The surface this nanobody covers has two characters. One side is greasy: helices carrying Trp, Leu, Val, Ile and Met side chains. The other is a set of loops and a strand end, rich in exposed backbone and dotted with acidic residues. The target is the phosphorylated carbohydrates phosphatase TM_1254 from Blautia, possibly just one domain of it. All structures and binding outcomes here come from computation; nobody has measured them.

Target sequence: MIRGAIFDMDGTLLDSMGYWRHLAEQYLAEKGIQAEEGLNDTLLRMTVHQGAIYIKETYQIQESPEAIMEGIGKLMSENYSLRVQPKKGVVPFLKMLHHNHIQMCVATATDEYLAKEALKRTGIWKYFKGIYTCAGVGYDKSTPHIYEAALTYLDLAKEEVLVFEDAIHAARTARDAGFKVVGVYDAWEPETVKLQAMVYRYTKDFSEMEALIQ

Starting nanobody sequence: QVQLVETGGGLVQAGGSLRLSCVASGGVEDIDRMGWFRQAPGKERDFVAGIRRYTGSKYYQDSVKGRFTISRDNAKNTVYLQMNSLKPEDTAVYYCKAASAEFGTFVFTDSVWGRGTLVTVSS

This is the structural model for those sequences.
């Protein structure tokens, strides 16, 4: 019997992945600069600092790399506080889980302040018993630490808990640690077929997930 | 390659204070986050405190809030952990950790650990 759920946030609860992928373009557009085709792919191979240097040099931005990084961070903070919306069917699904006394936590790679702003603004923060961040646990999702921390907080057996993830690498981590994983479609996950094949359940959106907990 | 060196550990009586330092060298421009973990005998490494390089955002384990303060000096590539009102349960090896973040996702990658510094709090 399922009694708990651990939710990834970006690409799972929130339709935020497009904002992350187009963040540099958005930043340049606010400066009146059109980004080159393929800029996002170029930047994915860089650290944040390397990316800021690349942007500065390529587009002749007069600000320091540190100022560019700060400006991009503020823009993403604004995207969470003003723009990011829940994925299709998320709100009714969380209401149903709450009605069925399913305890819920968030496990996210996104910093806590950004996550809380978005979850509060979209009206879904109230459904979660707690939030765990990679920054807060000190490990990324290549290890199961964040899921194990959330499980401990829920005070449930692992077989009583579902983990919801959109990213294949995170889903694999949770599965390999013995969690039942529900894969969630997100347009920015390139390995959708492989994800579907490796998880306990898979859904395109949350409007069709009512049978999952039954 | 980033290297981390912790200093400041030692023996202190309960109620006392210590200040840990972690100095980063190597590709330090790419570091986005630094923080402190601790490992008590027979336990896994637990998060203690962390700080983001550019925003200055600080994170603390609940058991240390109000007693420990993380701070940074970016010019020296150094992160500090001021530990006040120490308790015997704070006894552990304290490890520094640094990580970079990928652009566009801000997911932390390429984390490295220091060698640790022992803190012993006597009752």

Residues are numbered sequentially along each chain, so nanobody numbers don't follow an antibody scheme.

On the greasy side, the target offers Trp20, Leu43, Leu44, Val48, Ile55, Met69 and Ile72. The binder's third loop reaches in here, with Phe103 packed among them and Phe106 against Trp20. On the other side lie target residues Asp111, Ala135, Gly136, Val137, Gly138 and Tyr139. The binder meets these with Arg52 and Tyr59 from its second loop, Lys97 from its third, and framework residues Phe37 and Phe47. Between the two patches, binder Asp30 hydrogen-bonds to target Thr47.

Each mutant below is one swap made on the working design, the best version so far. Try to answer each question before reading on.

### Phe106 to Tyr, third loop

Is binding lost with Phe106 to Tyr?

Prediction: No, it's preserved. The mutant ranks about level, so the working design keeps Phe106.

Phe106 lies against target Trp20, and Tyr106 does the same. The likely reason for the tie is that both side chains are aromatic and similar in size. The added hydroxyl finds no new partner among the modelled contacts.

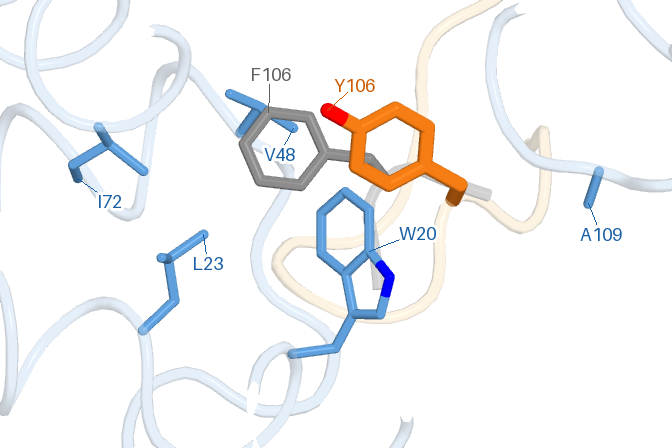
Close-up of binder Phe106 to Tyr, with the old side chain in gray, the new one in orange, and target residues Trp20, Leu23, Val48, Ile72 and Ala109 in blue. Dashes in these pictures mark polar contacts in a single prediction; a bond that most other predictions lack is treated as absent in the text.

### Phe108 to Val, third loop

Would Phe108 to Val make the binder better?

Prediction: Probably, yes. The mutant becomes the working design.

Phe108 makes only light contact with target Ala135 and Asp140, and Val108 keeps just a light touch on Asp140. The visible gains are next door, where binder Phe103 and Phe106 both now pack on target Met69. Perhaps the smaller side chain lets the loop settle better, but that is an inference from its neighbors.

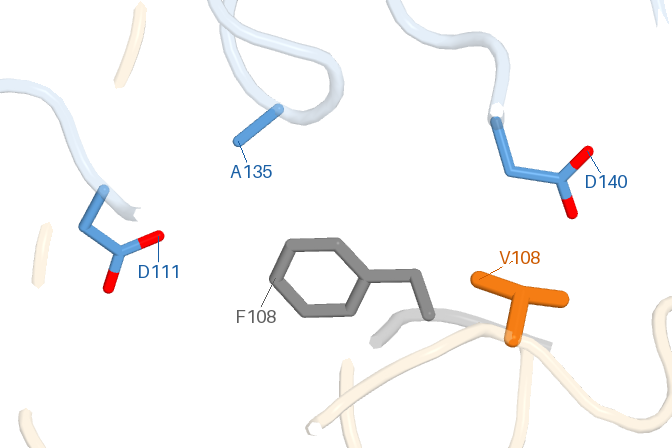
Close-up of binder Phe108 to Val, with target residues Asp111, Ala135 and Asp140.

### Ser100 to Asp, third loop

Choose one label for Ser100 to Asp: beneficial, detrimental, or neutral.

Prediction: Detrimental. The working design keeps Ser100.

Ser100 sits at the edge of the interface, lightly touching target Thr47, and Asp100 does no more than that. The swap adds a negative charge, yet no contact shows that charge meeting anything unfavorable. The contacts leave this result unexplained.

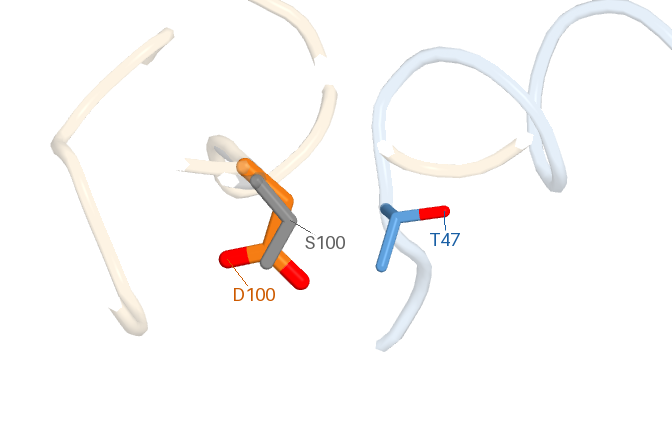
Close-up of binder Ser100 to Asp, with target residue Thr47.

### Asp30 to Leu, first loop

Is binding lost with Asp30 to Leu?

Prediction: Yes, binding declines. The swap is not carried forward.

Asp30 both hydrogen-bonds to target Thr47 and packs against it. Leu30 only grazes Thr47 and His49, and binder Phe106 loses its packing on target Val48 and Met69. A plausible reason is polarity: Leu has no side-chain group that can replace the hydrogen bond.

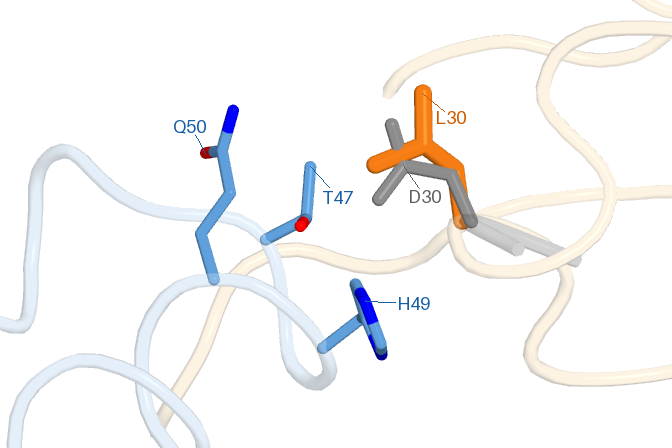
Close-up of binder Asp30 to Leu, with target residues Thr47, His49 and Gln50.

### Phe103 to Val, third loop

Would Phe103 to Val make the binder better?

Prediction: Probably not; it looks far worse. Phe103 stays.

This residue is buried in the greasy patch, packed on target Ala24, Leu43, Val48, Gly51, Ile55, Met69 and Ile72, while its backbone pairs with that of Met46. For Val103 the model settles on no reliable placement, so there are no new contacts to compare. Size is the likely issue, since Val is too small to fill the space a Phe ring occupies.

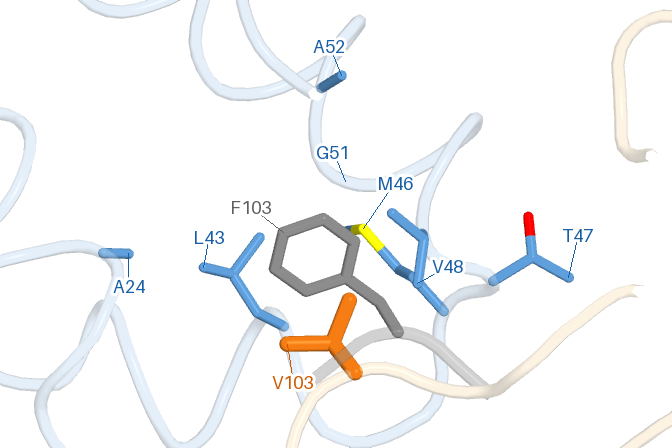
Close-up of binder Phe103 to Val, with target residues Ala24, Leu43, Met46, Thr47, Val48, Gly51 and Ala52.

### Tyr59 to Ser, second loop

Choose one label for Tyr59 to Ser: beneficial, detrimental, or neutral.

Prediction: Neutral. With no clear gain, the working design keeps Tyr59.

Tyr59 hydrogen-bonds to target Asp111 and packs on Ala135. Ser59 loses the bond and merely brushes Ala135. Meanwhile, binder Phe47 picks up packing on that same Ala135, which may make up for part of the loss.

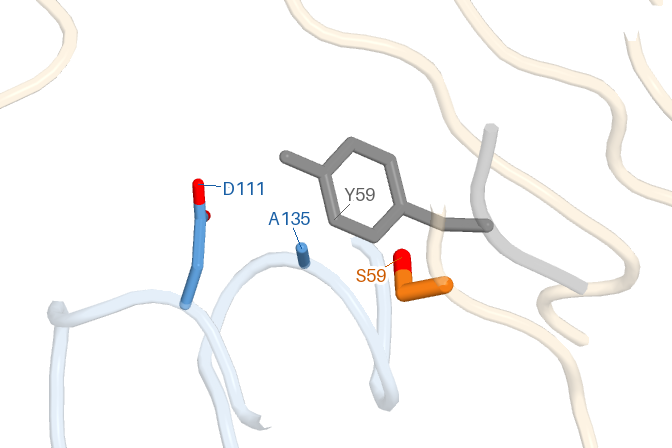
Close-up of binder Tyr59 to Ser, with target residues Asp111 and Ala135.

### Tyr54 to Arg, second loop

Is binding lost with Tyr54 to Arg?

Prediction: Yes, binding declines, and by a large margin. Tyr54 stays.

In the working design, Tyr54 packs on target Val48, Glu66 and Met69 and hydrogen-bonds to His49. The model finds no dependable position for the Arg54 mutant, so its contacts can't be read. One likely factor is the exchange of an aromatic ring for a flexible, charged chain beside greasy Val48 and Met69.

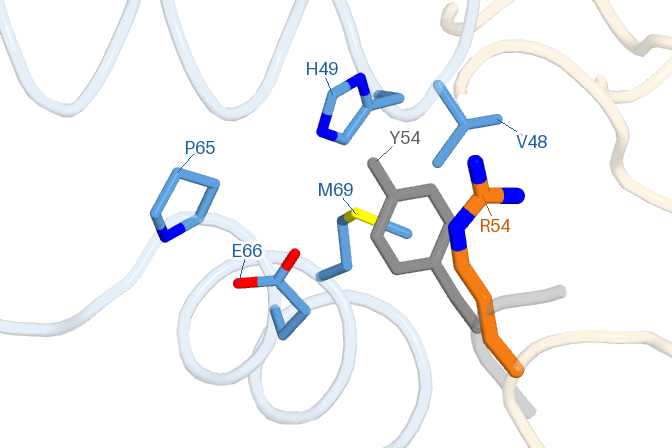
Close-up of binder Tyr54 to Arg, with target residues Val48, His49, Pro65, Glu66 and Met69.

### Tyr54 to Gln, second loop

Would Tyr54 to Gln make the binder better?

Prediction: Probably not; it looks worse. The working design is unchanged.

Gln54 carries no charge, but it only skims target Val48, Met69 and Gly73, and the hydrogen bond to His49 is gone. Binder Asp30 gains packing on Gln50, while Phe103 and Phe106 both lose Met69. As with Arg54, the missing aromatic ring is a likely part of the cost.

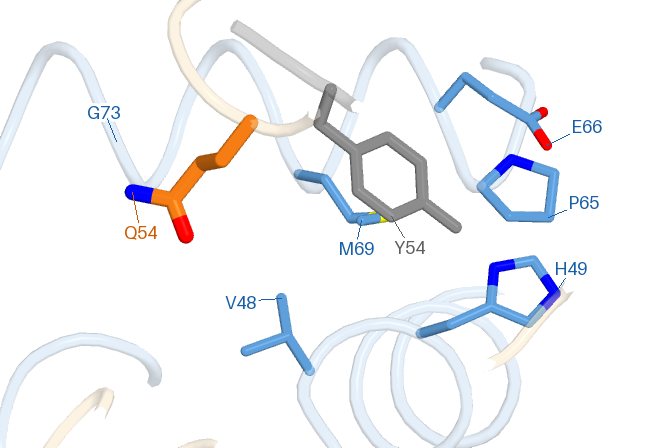
Close-up of binder Tyr54 to Gln, with target residues Val48, His49, Pro65, Glu66, Met69 and Gly73.

### Thr105 to Ser, third loop

Choose one label for Thr105 to Ser: beneficial, detrimental, or neutral.

Prediction: Neutral. Thr105 stays in the working design.

Thr105 lightly touches target Trp20 and Leu44. Ser105, one methyl smaller, holds no lasting contact, and binder Phe106 loses its packing on Met69. Since Thr105 contributes little contact to begin with, there is probably little to lose.

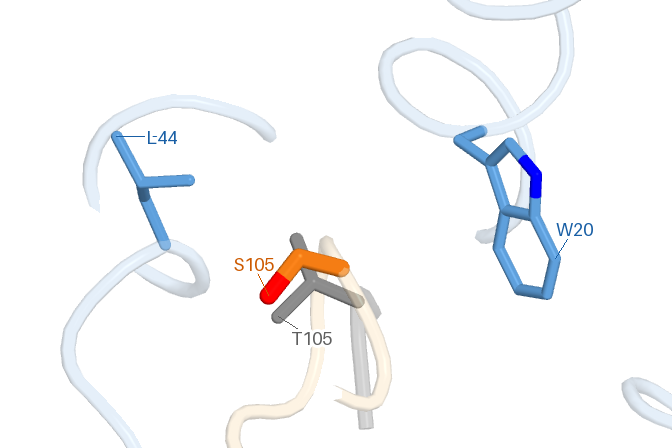
Close-up of binder Thr105 to Ser, with target residues Trp20 and Leu44.

### Arg33 to Tyr, first loop

Is binding lost with Arg33 to Tyr?

Prediction: No, it's gained. This mutant becomes the working design.

Arg33 has no lasting contact with the target in the working design. Tyr33 packs on target Ala135 and hydrogen-bonds to its backbone, and binder Tyr59 adds packing on Gly136. Tyr probably suits this spot because it pairs a flat aromatic ring with a polar hydroxyl, facing small residues and exposed backbone.

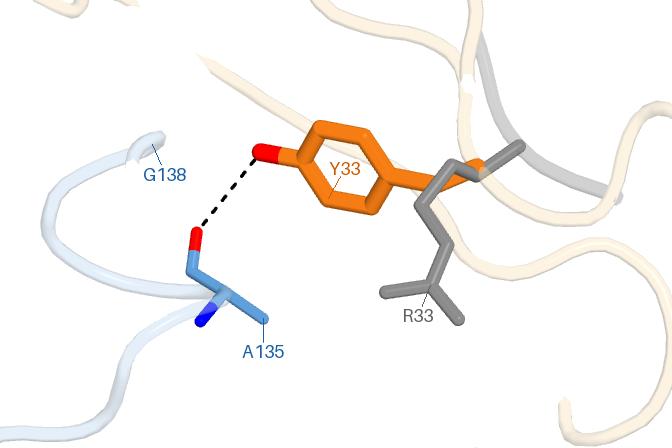
Close-up of binder Arg33 to Tyr, with target residues Ala135 and Gly138.

### Asp30 to Gln, first loop

Would Asp30 to Gln make the binder better?

Prediction: Probably not; it looks worse. Asp30 stays.

Gln30 is polar, yet it loses the hydrogen bond to target Thr47 and only grazes His49 and Gln50. New contacts appear nearby: the backbone of binder Glu29 bonds to His49, Asp32 packs on Val48, and Ser100 packs on Thr47. They don't rescue the ranking. Leu30 lost the same Thr47 bond, so that bond is the likely common thread.

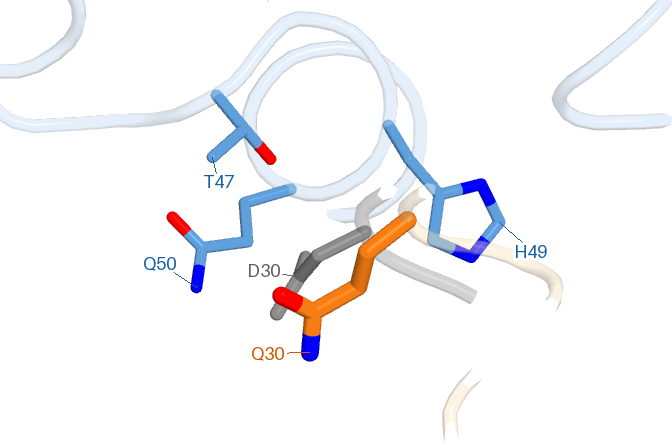
Close-up of binder Asp30 to Gln, with target residues Thr47, His49 and Gln50.

### Thr105 to Ile, third loop

Choose one label for Thr105 to Ile: beneficial, detrimental, or neutral.

Prediction: Beneficial. The swap is carried forward.

Thr105 just touches target Trp20, whereas Ile105 packs firmly against it. Binder Tyr33 also gains packing on Gly138. The larger, fully greasy side chain is a natural match for Trp20, which probably accounts for some of the gain.

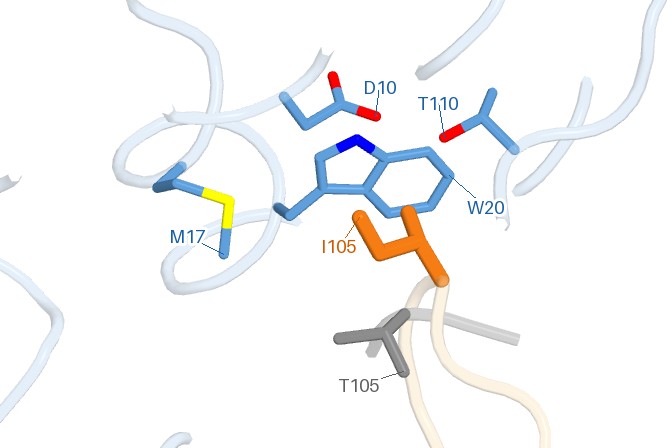
Close-up of binder Thr105 to Ile, with target residues Asp10, Met17, Trp20 and Thr110.

### Gly104 to Ala, third loop

Is binding lost with Gly104 to Ala?

Prediction: Yes, binding declines, and steeply. Gly104 stays.

Gly104 sits close to target Trp20. Ala104 actually gains packing on Leu44, and binder Phe106 gains Val48. Across the interface, however, Tyr33 loses Gly138 and Trp113 loses Tyr139. Even one extra methyl may be too bulky here, though the contacts don't prove it.

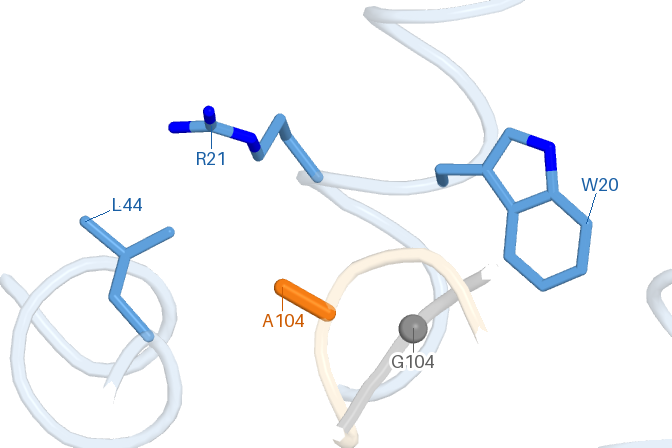
Close-up of binder Gly104 to Ala, with target residues Trp20, Arg21 and Leu44.

### Tyr59 to Phe, second loop

Would Tyr59 to Phe make the binder better?

Prediction: Probably not; it looks far worse. Tyr59 stays.

Tyr59 now hydrogen-bonds to target Asp111 and to the backbone of Glu112. Phe59 still packs on Asp111, Ala135 and Gly136, but without a hydroxyl it loses both bonds. Binder Tyr33 also loses Gly138, and Arg52 loses its packing on Asp111. The lost bonds can't be the whole story, because Ser59 gave up the Asp111 bond at little cost in an earlier working design.

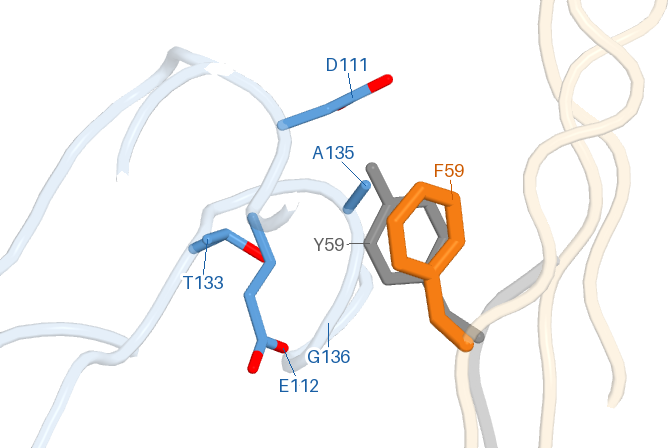
Close-up of binder Tyr59 to Phe, with target residues Asp111, Glu112, Thr133, Ala135 and Gly136.

### Lys97 to Gln, third loop

Choose one label for Lys97 to Gln: beneficial, detrimental, or neutral.

Prediction: Detrimental, by a wide margin. Lys97 stays.

Both side chains hydrogen-bond to the backbone of target Gly138, so that bond alone doesn't explain the drop. What disappears is the positive charge, along with packing by binder Tyr33 on Gly138 and Trp113 on Tyr139. The charge may matter, but no contact confirms it.

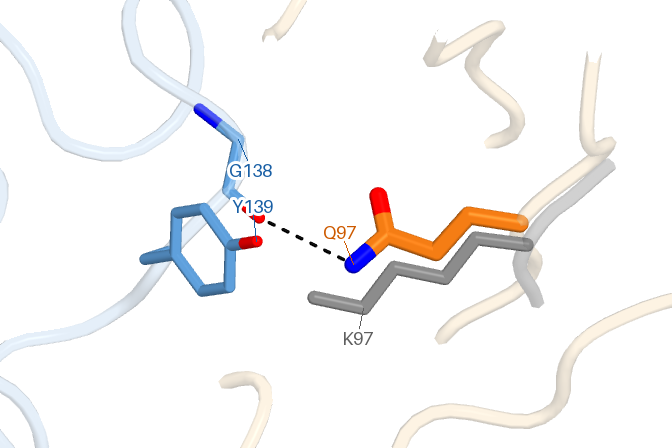
Close-up of binder Lys97 to Gln, with target residues Gly138 and Tyr139.

### Thr109 to Leu, third loop

Is binding lost with Thr109 to Leu?

Prediction: No, it's gained. The swap joins the working design.

Thr109 barely meets target Asp140, while Leu109 packs on Arg45, Met46 and Thr47. The mutant gives up a salt bridge between binder Arg53 and target Glu66, and Trp113's packing on Tyr139. Leu's larger greasy surface probably helps outweigh those losses.

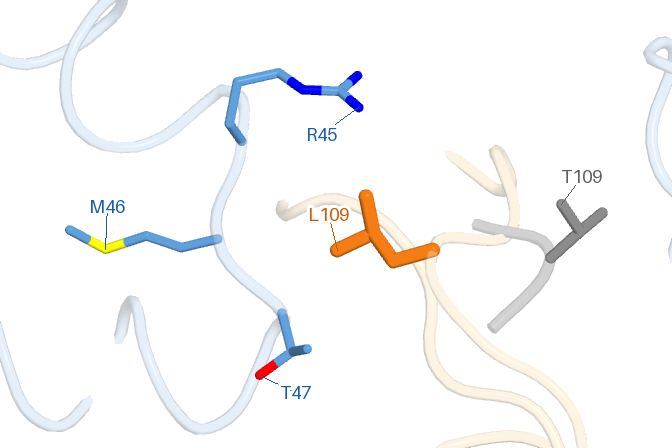
Close-up of binder Thr109 to Leu, with the old binder laid onto the new pose and target residues Arg45, Met46 and Thr47.

### What this target wants from a binder

The last working design is the overall best, and it is predicted to be far better than the start. It carries four swaps: Arg33 to Tyr, Thr105 to Ile, Phe108 to Val and Thr109 to Leu.

Final nanobody sequence: QVQLVETGGGLVQAGGSLRLSCVASGGVEDIDYMGWFRQAPGKERDFVAGIRRYTGSKYYQDSVKGRFTISRDNAKNTVYLQMNSLKPEDTAVYYCKAASAEFGIFVVLDSVWGRGTLVTVSS

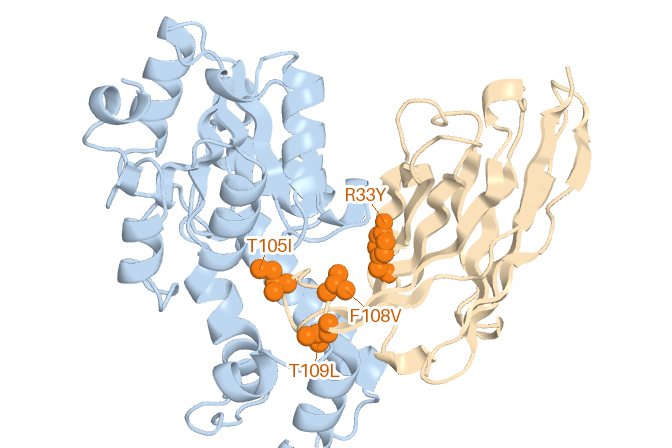
The whole final complex, with the target in pale blue, the binder in pale orange, and side chains that differ from the start as orange spheres.

For the greasy patch, the predictions favor a large aromatic at binder position 103 and Tyr at 54; Val at 103 and Arg or Gln at 54 all look costly. Position 106 accepts Phe or Tyr. Position 105 favors greasy Ile over Thr or Ser, although its packing on Trp20 is no longer a main contact in the final pose. Leu at 109 finds its place against target Arg45, Met46 and Thr47.

Beside target Thr47, Asp30 is favored for its hydrogen bond, and neither Leu nor Gln replaces it. Around target Ala135 and Gly138, Tyr33 and Lys97 look valuable. Tyr59 is the safe choice, but its two swaps disagree about why.

The predictions also advise against adding bulk at Gly104 or a negative charge at Ser100, and they favor Val over Phe at 108. The reasons at these three positions remain uncertain.